# Mutating a nanobody against bacterial 8-oxo-dGTP diphosphatase

Target sequence: MKQIEVVAAIIRKDDKVFATQRGYGEWKDWWEFPGGKVEPGETPEAALKREIREELSTEISVDTFVCTVDYDYPKFHLTMHCYYCSLLDEALHLNEHEAARWLTLEQLDSVDWLPADLVVVEDIKKGE

Starting nanobody (VHH) sequence: EVQLVESGGGLVQAGGSLRLSCVASGINSRLNAMAWYRQPPGNERDWVATIHRRTTAYADSVKGRFTVSRDNAKNTLYLQMNSLEPEDTATYYCWDVLKKIWGQGTLVTVSS

Folding the sequences together gives this model.
Amino acid sequence: MKQIEVVAAIIRKDDKVFATQRGYGEWKDWWEFPGGKVEPGETPEAALKREIREELSTEISVDTFVCTVDYDYPKFHLTMHCYYCSLLDEALHLNEHEAARWLTLEQLDSVDWLPADLVVVEDIKKGE
Amino acid sequence: EVQLVESGGGLVQAGGSLRLSCVASGINSRLNAMAWYRQPPGNERDWVATIHRRTTAYADSVKGRFTVSRDNAKNTLYLQMNSLEPEDTATYYCWDVLKKIWGQGTLVTVSS
């Protein structure tokens, strides 16, 4: 089975986290934390910063490791490394996503998360 | 100890319809994110559809023909299958995403 390693940014601001809605593909309209694939030779921090620049046109600091989720999607196995992040630049632009929201802990259940991201959501709810 | 039990399978002619059900029971059996998979004879399980509350995703092979839905009051997941083709012949399983639990399966046979 194809193996995909990704990183995800749980960007925090004012007790909220930033969630984005996928605009393309089999999982269009599903919600996720922004991020993407780790390229060969790239550290997780470098991958996160690169993906956030590409997807949101902004800069982040990578603060704290949260968890790694292993999940079997139909065509591949996903390994997703999640980090709490902070915005260094408050300007945000959605370059690929169709929508985004800042969610409080109580609002996490207000959007329909992709399966792997739902595991992350449940983990951070228990950790807080 | 959540249990998932599928039903509604059977023999149907090509072009026909079936509705499958998956009932969740036991302590803490509330549905969250749920999926349907199918296993054609002699093959591995293939993903069919996933639903989280109201957002759905479908495999290309079933888009426009199958509809996943749920009734939270009854802890029941449904799969409405229309315009069935012989290639849809398989054992259909429901899957609980968070609990990582499979149902027992229900056989669907589509004859030409």

The site on 8-oxo-dGTP diphosphatase combines aromatic residues (W27, W30, Y71), a hydrophobic helical patch (P115, L118, V119) and several acidic side chains (E26, D109, D112, E122). In the starting complex, the binder's CDR2 lies across target W27, W30 and D109 to W113, while its CDR3 meets Y71 and the helical patch. Binder W47, in the framework, rests on target W27 and P74.

All structures and effects on binding come from a computer model, not from measurement. Residues are numbered sequentially along each chain, without an antibody numbering scheme. Each round mutates the current lead, initially the starting nanobody, and is compared with it.

## Round 1: A33L

A33L is predicted to weaken binding and is dropped. In CDR1, A33 only grazes target L118. The mutant cannot be placed reliably on the target, so its contacts offer no explanation.

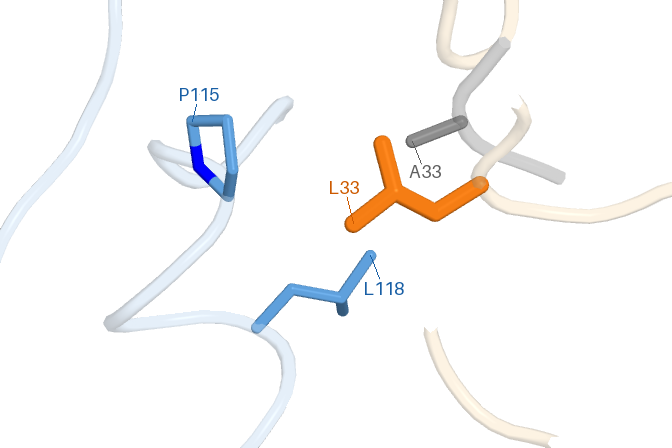
A33L near target P115 and L118, with the old side chain in gray, the new one in orange and target residues in blue. Here and below, any dashes link polar atoms that lie close in one sampled model; the description keeps to bonds found in a majority of the models.

## Round 2: R53N

R53N ranks worse and is not kept. In CDR2, R53 hydrogen-bonds to the backbone of target D109 and S110, lies against S110 to D112, and forms a salt bridge with D112. A short, neutral asparagine cannot make that bridge, which may matter in this background, though the mutant's pose is uncertain.

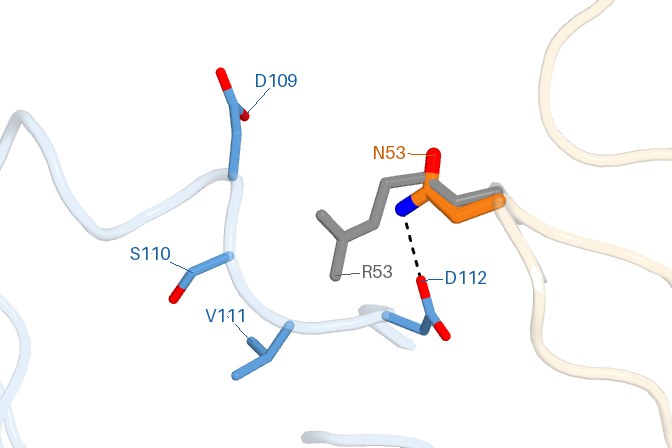
R53N beside target D109, S110, V111 and D112.

## Round 3: A57E

A57E is predicted to destabilize the complex, leaving the current lead unchanged. The methyl group of A57, in CDR2, sits against target W27 and W30. No dependable pose shows what glutamate does in its place.

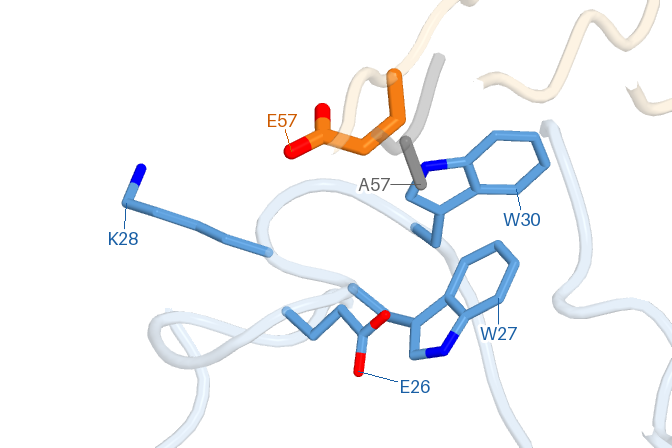
A57E with target E26, W27, K28 and W30.

## Round 4: N32Y+A33G+R53Y+A57G

N32Y+A33G+R53Y+A57G ranks worse and is discarded. Beforehand, N32 brushes target L118 and E122, and A33 brushes L118. The mutations also remove the charge that pairs with target D112 and the methyl against W27 and W30. Either loss could contribute, but the pose is unresolved and no single mutation can be blamed.

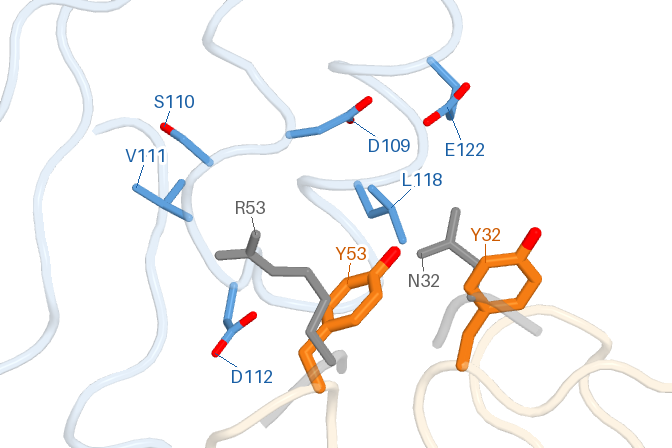
R53Y and N32Y with target D109 to D112, L118 and E122.

## Round 5: H52G

H52G is predicted to strengthen binding greatly, and the mutant becomes the current lead. H52 contacts target W30, D112, W113 and L118 and hydrogen-bonds to the W113 backbone, whereas glycine only skims W30 and D112. Next door, binder R53 trades its packing against D112 for a hydrogen bond from its own backbone to that residue.

Histidine's many contacts may therefore come at the price of crowding. Glycine, flexible and without a side chain, plausibly lets the CDR2 backbone settle against D112.

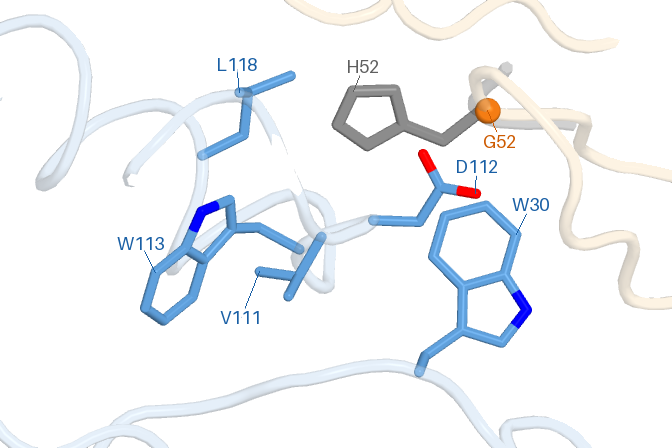
H52G among target W30, V111, D112, W113 and L118.

## Round 6: A57E

On the G52 background, A57E ranks far worse and is set aside. Alanine still lies against target W27 and W30, and the glutamate mutant has no reliable pose to explain the size of the drop.

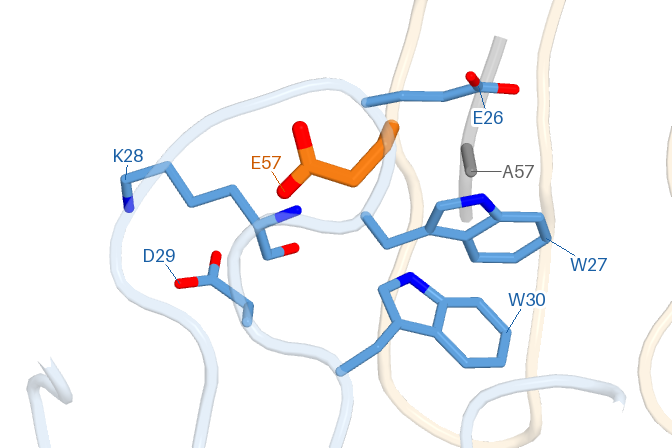
A57E alongside target E26 to W30.

## Round 7: A33L

With G52 present, A33L is predicted to weaken binding sharply and is not retained. A33 still makes only glancing contact with target L118. The mutant's placement is uncertain, leaving the cause open.

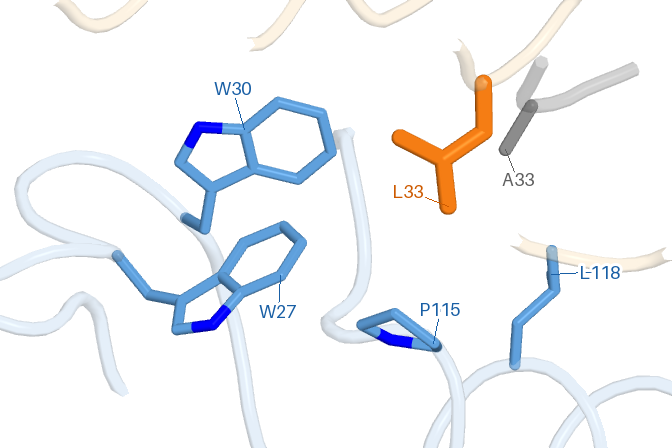
A33L with target W27, W30, P115 and L118.

## Round 8: N32K+A33L+R53N+T56A

N32K+A33L+R53N+T56A is predicted to stabilize the complex, and all four mutations enter the current lead. Where N32 has no steady contact, K32 forms a salt bridge with target E122, although it also approaches the like-charged K125. L33 reaches beyond alanine to nestle against target W30, P115 and L118, a nonpolar surface suited to leucine.

Other contacts are given up. R53, by now engaging target D109 through packing, a salt bridge and a hydrogen bond, becomes an asparagine that keeps only the backbone hydrogen bond to D112. T56A loses a backbone hydrogen bond to target W30, and binder V97 comes away from P115.

A33L and R53N each rank worse alone in earlier rounds, so either their effects depend on their neighbors or the other mutations outweigh them. The gain cannot be assigned to any one of the four.

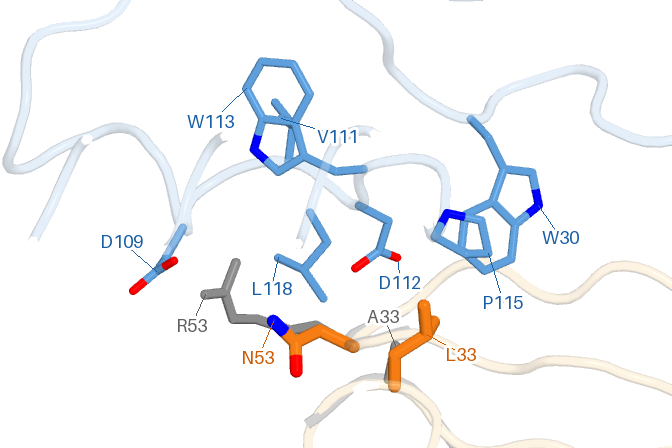
R53N and A33L with target residues including W30, D109, D112, P115 and L118.

## Round 9: I51L+N53D+A56L+L98I

I51L+N53D+A56L+L98I ranks far worse, so the current lead stays. I51 and A56 scarcely reach target W30, the N53 backbone bonds to D112, and L98 in CDR3 lies against L118, V119 and E122. Aspartate might be repelled by D112, and isoleucine might fit the helix poorly, but without a trustworthy pose or separate tests these remain guesses.

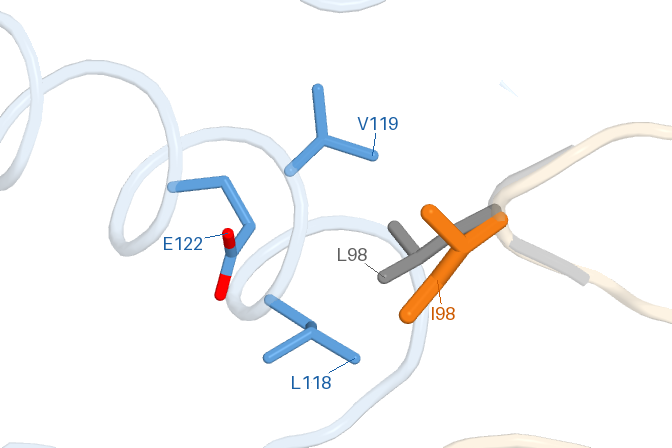
L98I near target L118, V119 and E122, with the variant laid onto the earlier design's pose.

## Round 10: A57E

This time A57E is predicted to strengthen binding substantially, and it is carried forward. Glutamate preserves alanine's contacts with target W27 and W30 and adds a hydrogen bond to the W27 backbone. Its methylene groups can lie along aromatic rings while its carboxylate accepts the bond.

The same mutation ranks far worse in round 6, and the two backgrounds differ only by N32K+A33L+R53N+T56A. That set may position CDR2 so that glutamate can reach its partner.

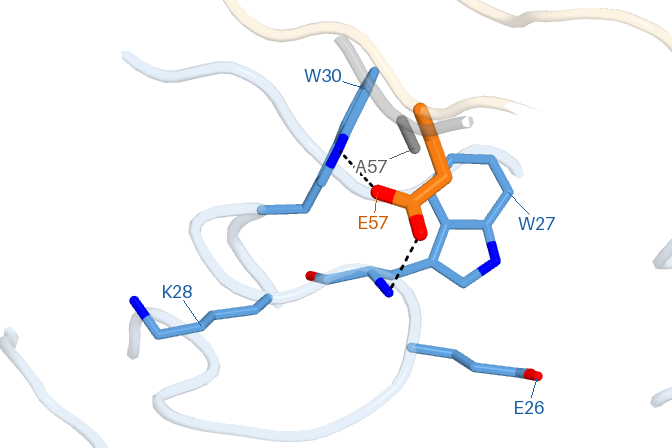
A57E next to target E26, W27, K28 and W30.

## Round 11: E57L

E57L is predicted to destabilize the complex severely, and E57 stays. Leucine touches target E26 and W27 but loses both the backbone hydrogen bond and the contact with W30. Binder W47 and T50 also cease to rest on W27. Hydrophobicity alone seems insufficient here, even beside tryptophans.

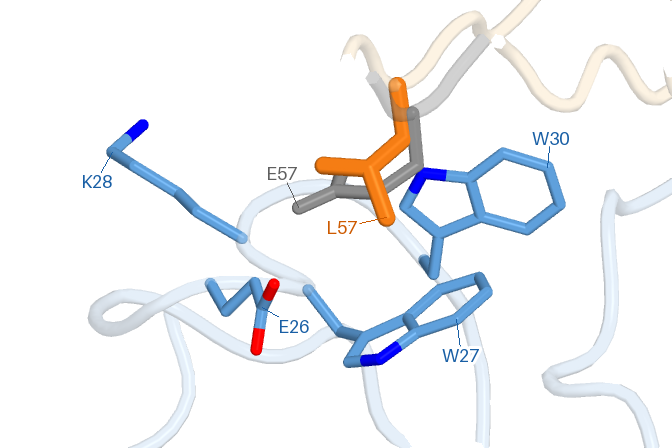
E57L with target E26, W27, K28 and W30.

## Round 12: L98F

L98F ranks worse and is dropped. Leucine spans target L118, V119 and E122, while phenylalanine retains only E122. The rigid ring appears to match the helix's nonpolar face less well than the smaller aliphatic side chain.

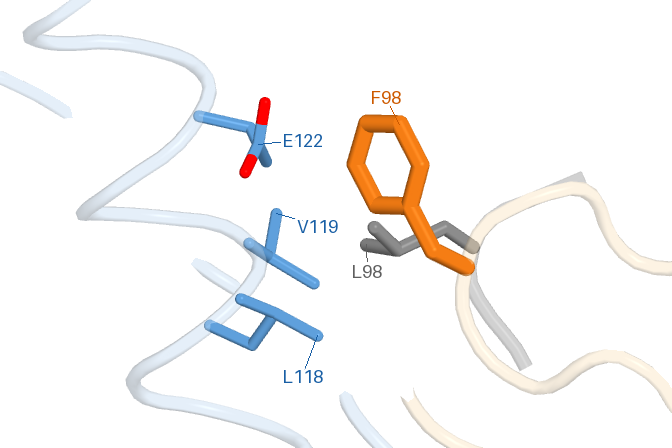
L98F beside target L118, V119 and E122.

## Round 13: L98R

L98R is predicted to weaken binding greatly, so L98 remains. The mutation puts a charge where leucine covers target L118 and V119. Nearby E122 could in principle pair with arginine, but no convincing pose emerges, and lost hydrophobic fit is a plausible cost.

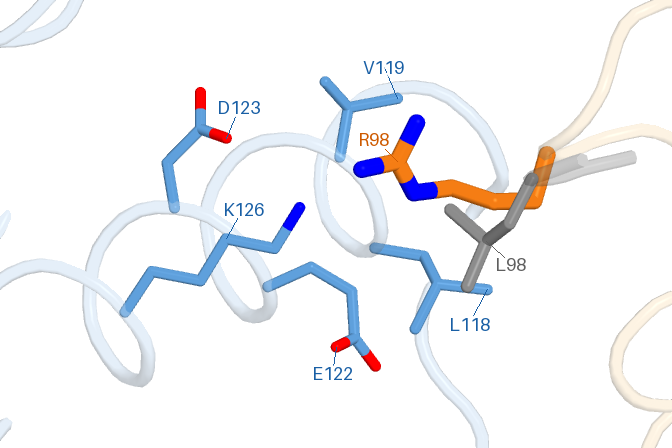
L98R with target L118, V119, E122, D123 and K126.

## Round 14: L33I+G52E+A56S+E57D

L33I+G52E+A56S+E57D ranks far worse and is discarded. The set reshapes the side chain against target W30, P115 and L118, adds bulk and negative charge near D112, alters a marginal contact with W30, and shortens the residue that bonds to W27. With the binding mode uncertain, these effects cannot be separated.

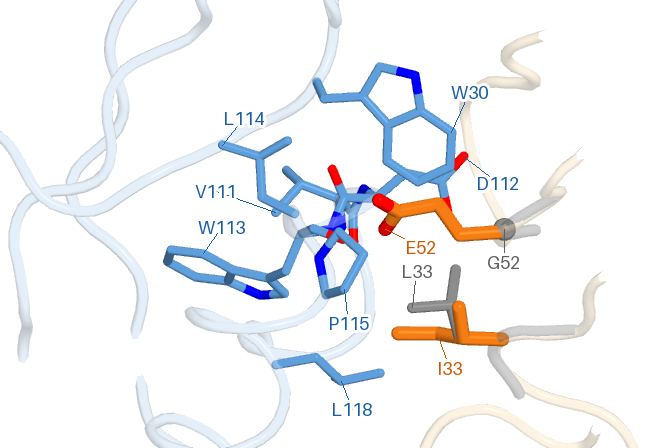
L33I and G52E, overlaid on the earlier design's pose, with target W30, V111 to P115 and L118.

## Round 15: G52R

G52R is predicted to destabilize the complex strongly and is not adopted. Glycine sits just within reach of target W30 and D112. The mutant has no reliable pose, but as with histidine, bulk may be the problem, outweighing any attraction to D112.

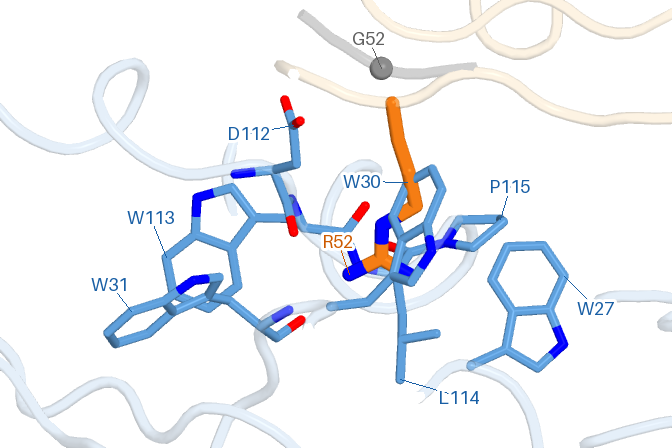
G52R, placed on the earlier design's pose, among target W27, W30, W31 and D112 to P115.

## Round 16: L33R+G52D+T55S+L98R

L33R+G52D+T55S+L98R ranks far worse, leaving the current lead in place. Both leucines that meet target L118 become charged, an acid appears near D112, and T55, which contacts W30 and hydrogen-bonds to D112, loses its methyl. L98R is already predicted to be very costly alone, but the other contributions are unknown and the pose is unresolved.

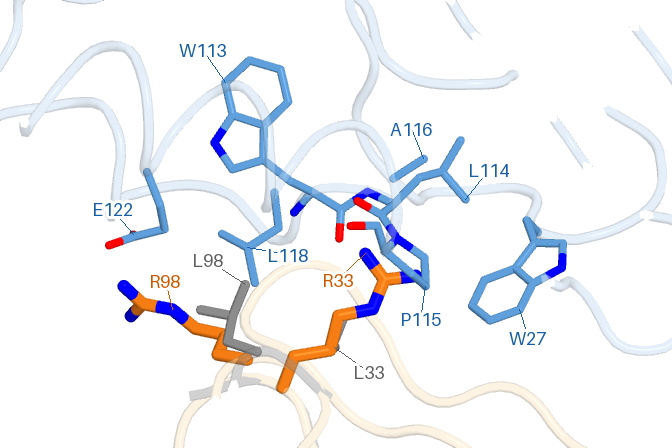
L33R and L98R, superimposed on the earlier design's pose, with target W27, W113 to A116, L118 and E122.

## Round 17: E57V

E57V is predicted to weaken binding and is not kept. Valine contacts target E26, W27 and W30 but cannot make glutamate's hydrogen bond. Binder W47 also loses W27, and binder D60 comes close to the like-charged target E26. Keeping W30 may explain why valine costs less than leucine.

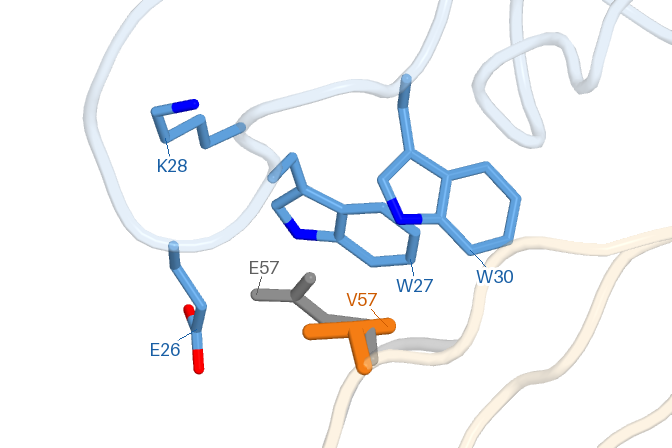
E57V near target E26, W27, K28 and W30.

## Round 18: V97F

V97F ranks worse, and valine is retained. In CDR3, V97 rests against target Y71, while phenylalanine keeps that contact and adds P115. The contacts do not account for the decline.

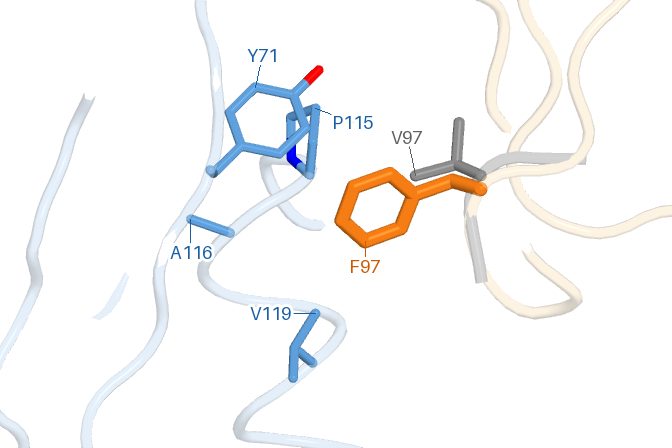
V97F with target Y71, P115, A116 and V119.

## The final design: N32K+A33L+H52G+R53N+T56A+A57E

The best design overall comes from round 10. It ranks far better than the starting nanobody, and its interface is predicted with confidence.

Final sequence: EVQLVESGGGLVQAGGSLRLSCVASGINSRLKLMAWYRQPPGNERDWVATIGNRTAEYADSVKGRFTVSRDNAKNTLYLQMNSLEPEDTATYYCWDVLKKIWGQGTLVTVSS

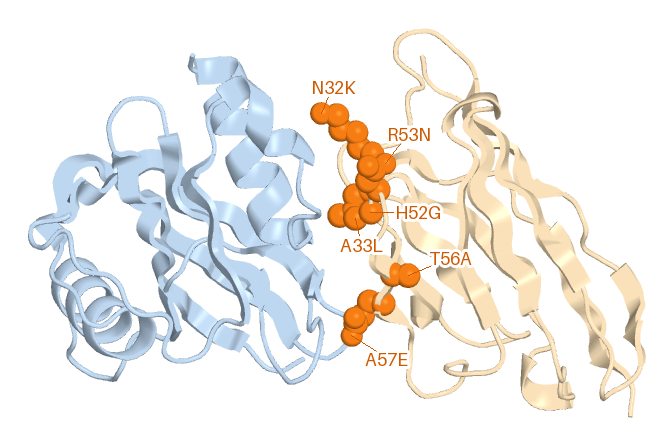
The whole final complex, with the target in pale blue, the binder in pale orange and side chains that differ from the start as orange spheres.

## What this target wants from a binder

Around target D112, the predictions favor a CDR2 that engages largely through its backbone. Binder N53, R54 and T55 all make backbone hydrogen bonds to D112, and the T55 side chain adds its own. Glycine is preferred at binder position 52, probably because it leaves room for this approach.

At target W27 and W30, the favored residue at binder position 57 is glutamate, which combines packing with a hydrogen bond, though its advantage appears only after N32K+A33L+R53N+T56A. Binder W47 and T50 also lie against W27.

On the helical patch, the predictions favor leucine at binder position 98, with valine at 97 against nearby target Y71. Binder L33 covers more of the patch and K32 pairs with target E122, but both are supported only as part of their set. Binder D60, never mutated, forms a salt bridge with target K75 in the final model.

The predictions argue against bulk at binder position 52, phenylalanine at 97 or 98, arginine at 98, and leucine or valine in place of E57. More contacts do not reliably mean a better rank, and a mutation that ranks worse in one background can be worth retesting once its neighbors change.